Tuning an antibody Fv against a NIPSNAP domain protein

The target was a NIPSNAP domain-containing protein from the Terrabacteria group. The site covered by the antibody combined a patch of strands, an adjoining loop and part of a helix, with hydrophobic side chains lying among polar and charged ones.

Target sequence: MYVIRRVYDVKPGSARKVASLMQQQGDAYTAAGQRSKVTIYFNGGTLPGDTNRVYMQWTDATIDSPYREGVPSVPEAAPFGAQMREHVISNRIEFFEMMIPEKMQAD

Starting Fv: VH: QVQLVQSGAEVKKPGASVKVSCKGSGYTFVDFDIHWVRQAPGQRLEWIGEIGTEIGDTYYNQKFKGRVTLTVDISASTAYMELSSLRSEDTAVYYCARSDDFFPMAPYFDVWGQGTLVTVSS VL: DVVMTQSPLSLPVTPGEPASISCRSSQSLPPFVGRSGLNWYLQKPGQSPQLLIYGASNRASGVPDRFSGSGSGTDFTLKISRVEAEDVGVYYCMQSLEKPYTFGQGTKVEIK

Predicted complex (target, then binder):
Amino acid sequence: MYVIRRVYDVKPGSARKVASLMQQQGDAYTAAGQRSKVTIYFNGGTLPGDTNRVYMQWTDATIDSPYREGVPSVPEAAPFGAQMREHVISNRIEFFEMMIPEKMQAD
Amino acid sequence: QVQLVQSGAEVKKPGASVKVSCKGSGYTFVDFDIHWVRQAPGQRLEWIGEIGTEIGDTYYNQKFKGRVTLTVDISASTAYMELSSLRSEDTAVYYCARSDDFFPMAPYFDVWGQGTLVTVSS
Amino acid sequence: DVVMTQSPLSLPVTPGEPASISCRSSQSLPPFVGRSGLNWYLQKPGQSPQLLIYGASNRASGVPDRFSGSGSGTDFTLKISRVEAEDVGVYYCMQSLEKPYTFGQGTKVEIK
């Protein structure tokens, strides 16, 4: 089981707007069956940590491209991506292993 | 049909610039990064750089940094490579290729353009 | 830069026989979620490169099952179980773990 996270660096003052658009984009992906339920969170500069960042996170049993054969296209998500673009400075994707019973190490 | 179609062959003099286009069709353009690779006569393939098509973020091979500029026009589904201060050793076939942006680490180039011959001669 | 070294550089083959091409990297290419940054391309005469194998061992769409990739760390192999006449061309390995991405010298496969 993996955790997959997209990280967006955004212009100051735009984090909540980008997070709102990203929630709609993520919901469209999930409704189409392209990925599991997404969680959106952000730091707009009001909390300790890395500021002006917006995160989309979901889980998957495998790490496979959402553009692979057999995965539905999601044109309903495109308008939200287009509206976010002017506020985004950069993005990246991160992958994590979820801690599960099979991965427990014992002495 | 997924394809990348490049602009035609160019003949340039030393010191000039060249701009090669690469039009994607049959797929969602912003879902794939565009890479540029060249092959001088009788030589191995050489990676020039990459551009993220959604935001236009770039990474250049240090060998070409300062002389190469990569851009995209999303509305035209087209990427561009501009190489300036051309020299005779820049004579090569220039290819565009796409990679899936979901795997930014360990990309692979599943579709290539047909290549654009750039000849630099006095 | 990661240096990629192919062996042999020239490989004359008889149709129907197996062929094997080695690729060695100057740095380890550890797998990323079962996906090494090692890819194989074929450039047929007069054509652009085409993807054969990605992630060291995964065949690209439409690639015949006579092609297989294997290896890990610094040593990788492309095998053709039964060479056909249309398999002639130059085979390149490429590492895509570390930028700049780099290619091997190529292995020219030709009918003898």

Antibody residues carry the prefix H: for the heavy chain or L: for the light chain, and are numbered sequentially along each chain. Residues without a prefix belong to the target. Every structure and every effect on binding described here was computed, and none was measured in an experiment. Each mutant was built on, and compared with, the best design so far, called the template.

The first mutant combined H:Phe102Asn and L:Val33Asn. H:Phe102, in CDR-H3, lay against Ile4, Ile93 and Phe95 and the target loop from Asp64 to Pro66, while L:Val33, in CDR-L1, touched Tyr2 and Ile63. This mutant was predicted to bind far worse, and the template was kept. The antibody could not be placed reliably on the target, so there were no new contacts to interpret. Putting polar amides against two largely hydrophobic patches was a plausible cause, though their separate costs were unknown.

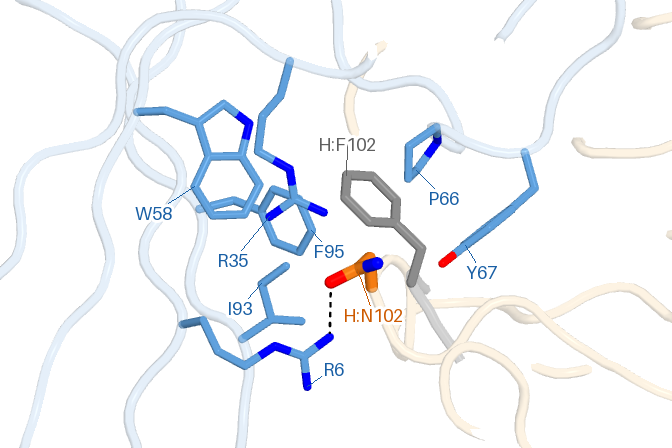
H:Phe102Asn near target Pro66, Tyr67, Ile93 and Phe95, with the old side chain in gray, the new one in orange and target residues in blue. Dashes in these pictures mark polar contacts in a single prediction; some don't hold up in repeat predictions, and the text doesn't count them.

H:Phe102Asp replaced the same ring, between the target's loop and strands, while leaving the light chain alone. The modelled interface deteriorated sharply, again with no trustworthy pose, and the mutation was dropped. A change at this position was therefore enough to upset the complex. A carboxylate is costly to strip of water, and it probably gained little in return where the ring had been.

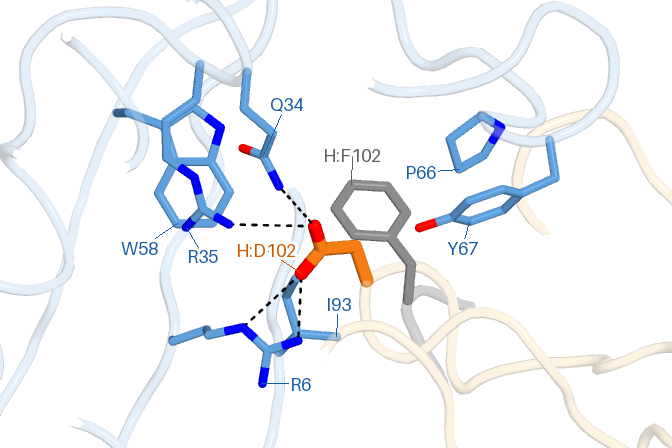
H:Phe102Asp with target Arg6, Pro66, Tyr67 and Ile93.

Next came H:Val30Lys with H:Asp101Asn. H:Val30, in CDR-H1, only grazed Arg85 on the helix, whereas H:Asp101, in CDR-H3, formed a salt bridge with Arg6 on a strand. By the model, the pair was far less likely to bind, and it was discarded. No dependable complex emerged. Removing a negative charge and adding a positive one, each near a target arginine, may have made the two surfaces a poor electrostatic match.

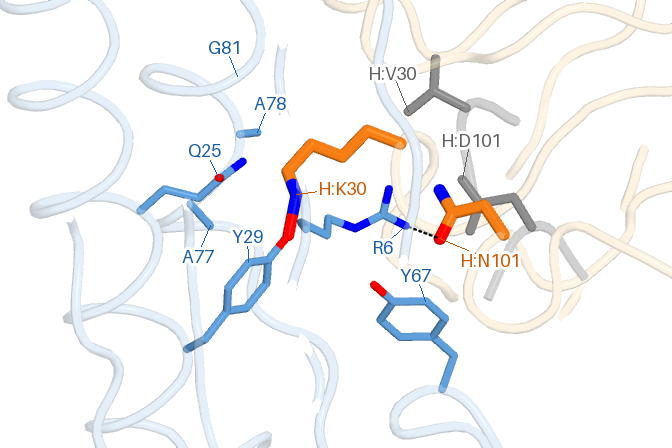
H:Asp101Asn and H:Val30Lys with target Arg6, Tyr29, Tyr67 and Gly81.

H:Phe103Ile altered a CDR-H3 ring that rested on the target loop at Ile63, Asp64 and Ser65. The mutant performed about the same in silico, so the template stayed. The isoleucine only brushed Ile63 and Ser65. Meanwhile H:Pro104 picked up a contact with Phe95 and L:Phe32 lost its own. In this background, a smaller hydrophobic residue seemed sufficient.

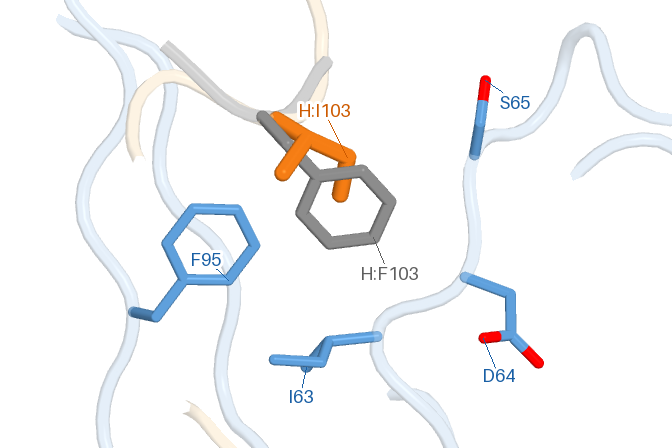
H:Phe103Ile with target Ile63, Asp64, Ser65 and Phe95.

Another mutant paired H:Asp31His with H:Phe102Gly. H:Asp31, in CDR-H1, leaned on Tyr67, and H:Phe102 still spanned the target's loop and strands. The mutant was predicted to bind far better and became the template. The histidine kept the Tyr67 contact and added a hydrogen bond to Tyr29, while the glycine made only glancing contacts. Around it, H:Asp101 gained a backbone hydrogen bond to Arg6, and H:Phe103 and H:Met105 both reached Phe95. In exchange, H:Asp100 lost its packing on Tyr67, H:Phe103 on Asp64, and L:Phe32 on Phe95.

Glycine may have let CDR-H3 settle differently without burying a polar side chain, as asparagine or aspartate might have done. Because both mutations arrived together, however, neither could be given the credit alone.

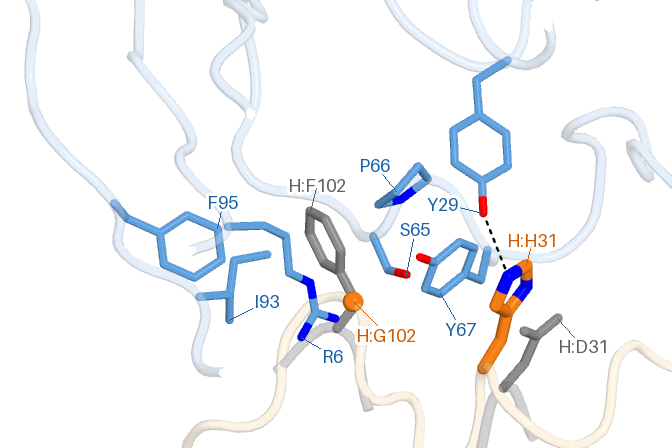
H:Phe102Gly and H:Asp31His with target Arg6, Tyr29, Tyr67, Ile93 and Phe95.

H:Glu54Asp and H:Gly102Ile were then made together. H:Glu54, in CDR-H2, lay against Arg85 and hydrogen-bonded to Asn91, while H:Gly102 skimmed Arg6, Ile93, Phe95 and the loop from Ser65 to Tyr67. The mutant underperformed badly in silico and was set aside. Its position on the target was uncertain. Isoleucine branches right next to the backbone and might have crowded a spot that accepted glycine and even phenylalanine, but the shorter acid in CDR-H2 could also have fallen short of its partners.

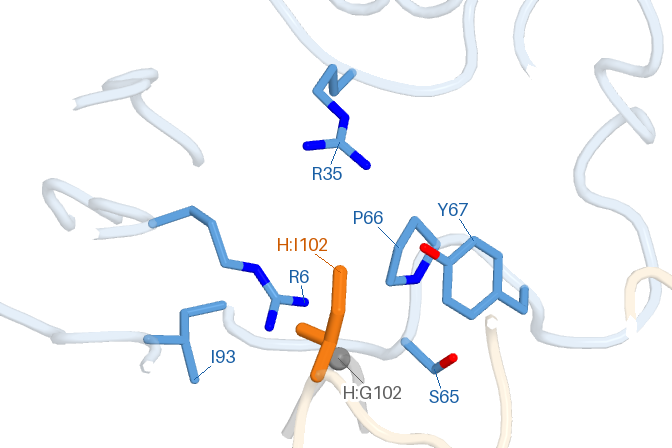
H:Gly102Ile with target Arg6, Ser65, Pro66, Tyr67 and Ile93.

The following mutant carried H:Asp57Gln and H:Met105Phe. H:Asp57, in CDR-H2, had no lasting contact with the target, and H:Met105, in CDR-H3, touched Phe95. The modelled interface improved, and both mutations entered the template. The glutamine just reached Ser90 and Asn91, and the phenylalanine took over the contact with Phe95. A rigid ring might have suited that aromatic partner better than a flexible methionine, although removing the CDR-H2 charge could also have contributed.

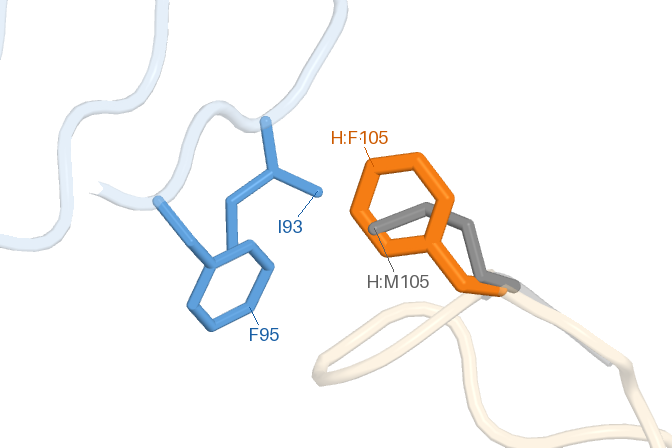
H:Met105Phe with target Ile93 and Phe95.

H:Ile55Tyr changed a CDR-H2 residue that, in this template, packed against Val88. The mutant outperformed the template in silico and replaced it. The tyrosine retained Val88 and extended to Arg85 and Asn91. Elsewhere, H:Phe105 gained a contact with Ile93, and H:Glu54 gave up its hydrogen bond to Asn91. The broad ring probably covered the surface between helix and strand more fully than isoleucine could.

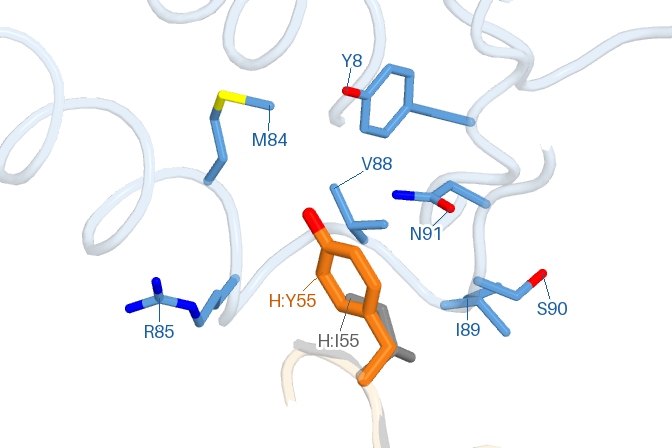
H:Ile55Tyr with target Tyr8, Arg85, Val88 and Asn91.

H:Asp101Ser and H:Phe105Thr both put small hydroxyl side chains into CDR-H3. The aspartate had held Arg6 through a salt bridge and a backbone hydrogen bond, and the phenylalanine had covered Ile93 and Phe95. This mutant was less likely to bind, by the model, and was not kept. The serine preserved only the backbone bond, and the threonine made no consistent contact, although H:Pro104 now touched Phe95. The lost charge pair, the lost hydrophobic cover or both could have explained the decline.

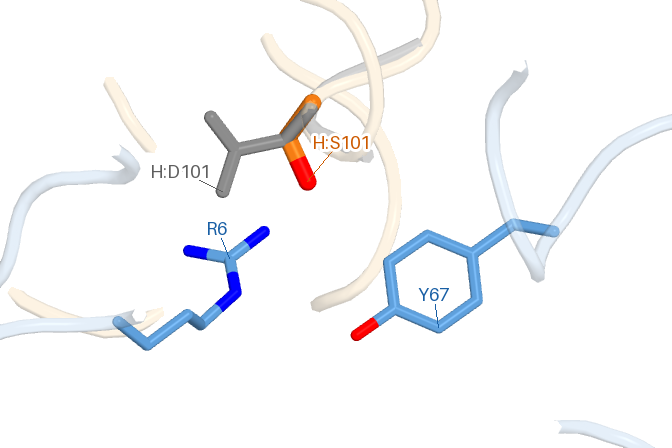
H:Asp101Ser with target Arg6 and Tyr67.

H:Gln57Lys was tried alongside H:Phe103Tyr. The glutamine had only a faint contact with Asn91, while the phenylalanine sat against Ile63 and Phe95. Predicted binding was essentially unchanged, and so the template remained. The lysine found no steady partner, and the tyrosine kept both of the ring's contacts while adding Ser65. Unless opposing effects cancelled, the CDR-H2 position was too peripheral for this change to matter and the CDR-H3 position had room for a hydroxyl.

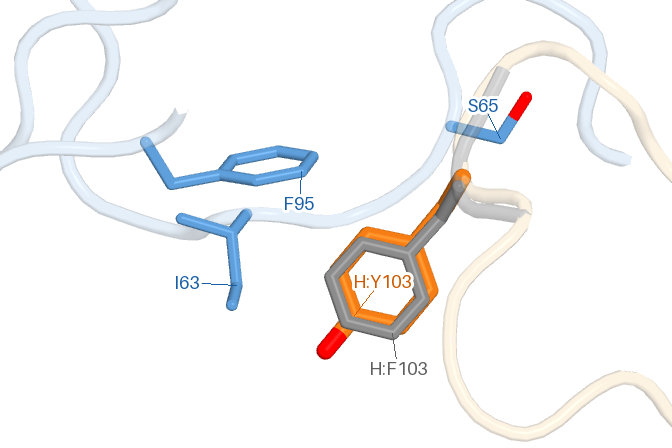
H:Phe103Tyr with target Ile63, Ser65 and Phe95.

The next pair was H:Glu54Asn and L:Arg35Ile. By now H:Glu54 formed a salt bridge with Arg85 as well as lying against it, and L:Arg35, in CDR-L1, lightly touched Asp64. The modelled interface deteriorated, and neither mutation was retained. The asparagine hydrogen-bonded to Arg85, including through the backbone, while the isoleucine had no stable contact. Neutral hydrogen bonds may have been a poor substitute for the charge pair, though losing a positive charge near Asp64 might also have mattered.

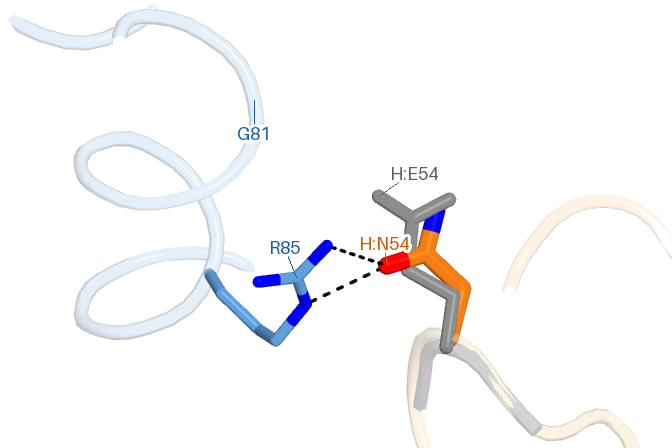
H:Glu54Asn with target Gly81 and Arg85.

H:His31Met and H:Pro104Phe replaced two packing residues, the histidine on Tyr67 and the CDR-H3 proline on Ile93. The mutant was predicted to bind far worse and was dropped. With no reliable pose, contacts could not explain the result. Proline restricts the backbone, so exchanging it for a bulky ring might have reshaped CDR-H3, but a cost from the methionine could not be excluded.

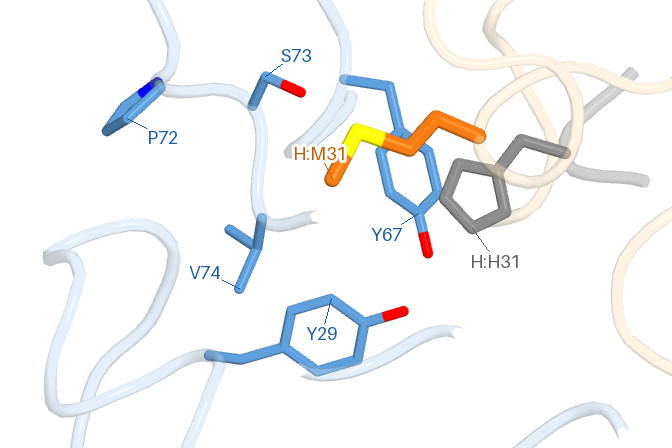
H:His31Met with target Tyr29, Tyr67 and Pro72.

H:Tyr55Met put a flexible chain in place of the ring that lay across Arg85, Val88 and Asn91. It underperformed in silico, and the tyrosine stayed. Methionine still touched Arg85 and Val88 but traded Asn91 for Ser90. H:Glu54 recovered its hydrogen bond to Asn91, while the framework residue H:Ile74 lost Arg85 and H:Phe105 lost Ile93. With both isoleucine and methionine ranking below tyrosine, this patch appeared to prefer a flat ring to an aliphatic side chain.

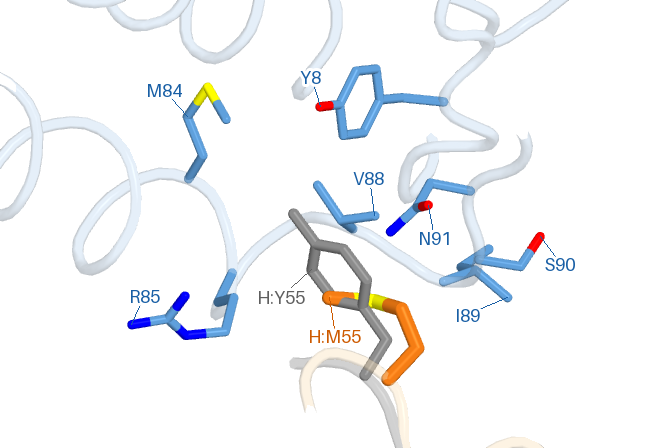
H:Tyr55Met with target Arg85, Val88, Ser90 and Asn91.

H:Asp101Leu exchanged the acid paired with Arg6 for a nonpolar side chain of similar shape. By the model, this mutant was far less likely to bind, and the template was kept. The backbone hydrogen bond to Arg6 survived, but the salt bridge was gone. As a single mutation, it gave direct support to the idea that Arg6 needed a charged partner, in line with the asparagine and serine double mutants. Placing a greasy group beside the arginine may have added to the cost.

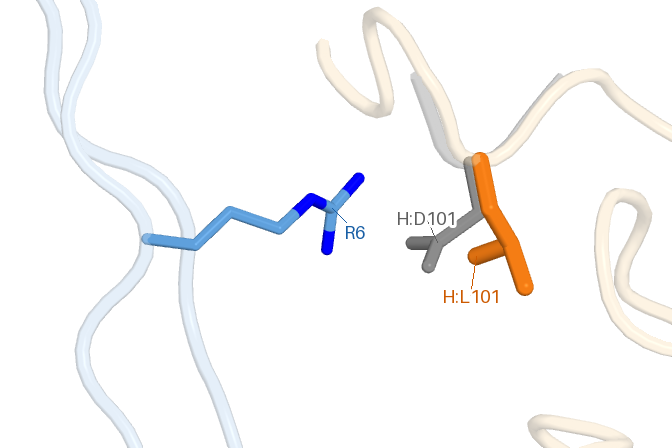
H:Asp101Leu with target Arg6.

H:His31Asn was combined with H:Tyr55Phe. The histidine had rested on Tyr67, and the tyrosine on Arg85, Val88 and Asn91. The modelled interface held about level, and the template did not change. Asparagine maintained the Tyr67 contact, and phenylalanine kept the tyrosine's partners while also reaching Tyr8. This suggested that the CDR-H2 ring mattered more than its hydroxyl, and that histidine was not the only acceptable neighbor for Tyr67.

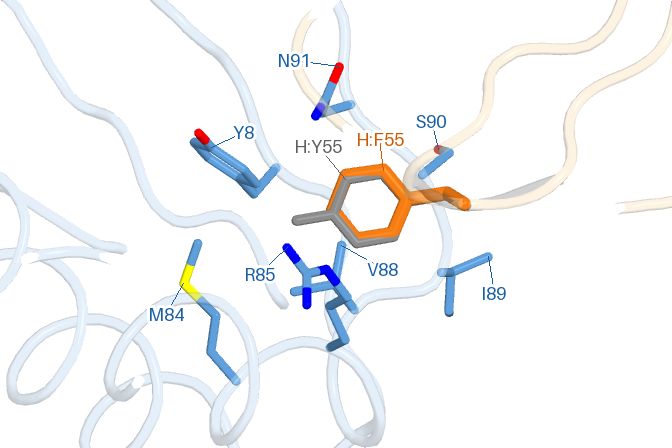
H:Tyr55Phe with target Tyr8, Arg85, Val88 and Asn91.

The best design in the series carried H:Asp31His, H:Ile55Tyr, H:Asp57Gln, H:Phe102Gly and H:Met105Phe, with the light chain unchanged. It was predicted to bind far better than the starting Fv, and its interface was modelled with confidence.

Final Fv: VH: QVQLVQSGAEVKKPGASVKVSCKGSGYTFVHFDIHWVRQAPGQRLEWIGEIGTEYGQTYYNQKFKGRVTLTVDISASTAYMELSSLRSEDTAVYYCARSDDGFPFAPYFDVWGQGTLVTVSS VL: DVVMTQSPLSLPVTPGEPASISCRSSQSLPPFVGRSGLNWYLQKPGQSPQLLIYGASNRASGVPDRFSGSGSGTDFTLKISRVEAEDVGVYYCMQSLEKPYTFGQGTKVEIK

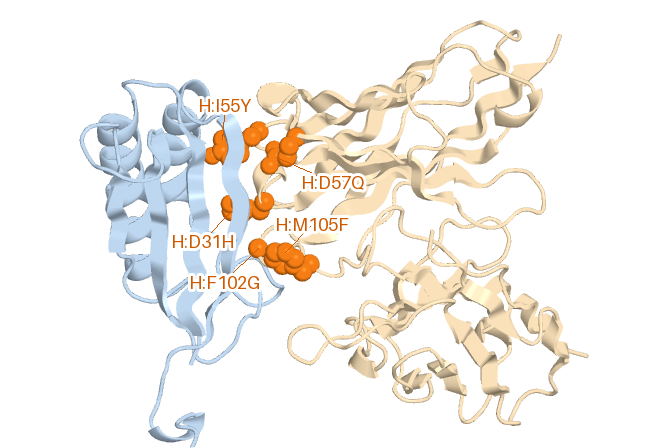
The whole final complex, with the target in pale blue, the antibody in pale orange and the side chains that differ from the start as orange spheres.

Taken together, the predictions favored acidic partners for the target's two arginines at the site. The evidence was strongest for H:Asp101 opposite Arg6, and more tentative for H:Glu54 opposite Arg85, which was only changed in double mutants. They also favored an aromatic ring at H:55, either tyrosine or phenylalanine, across Arg85, Val88 and Asn91. The hydrophobic surface of Tyr2, Ile63, Ile93 and Phe95 was covered by H:Phe103, H:Pro104, H:Phe105 and L:Val33, with some freedom of side chain at H:103. Glycine at H:102 did well in combination with histidine or asparagine at H:31, against Tyr67. Hydrogen bonds from H:Asp100 to Ser65 and L:Ser61 to Glu69 added polar contacts, though their importance was not tested.

The clearest things to avoid, according to the predictions, were losing the acid at H:101, placing an acid at H:102 and using an aliphatic side chain at H:55. The double mutants also cautioned against asparagine or isoleucine at H:102, replacing the proline at H:104, and small polar residues at H:105 or L:33, where the target offered a hydrophobic surface.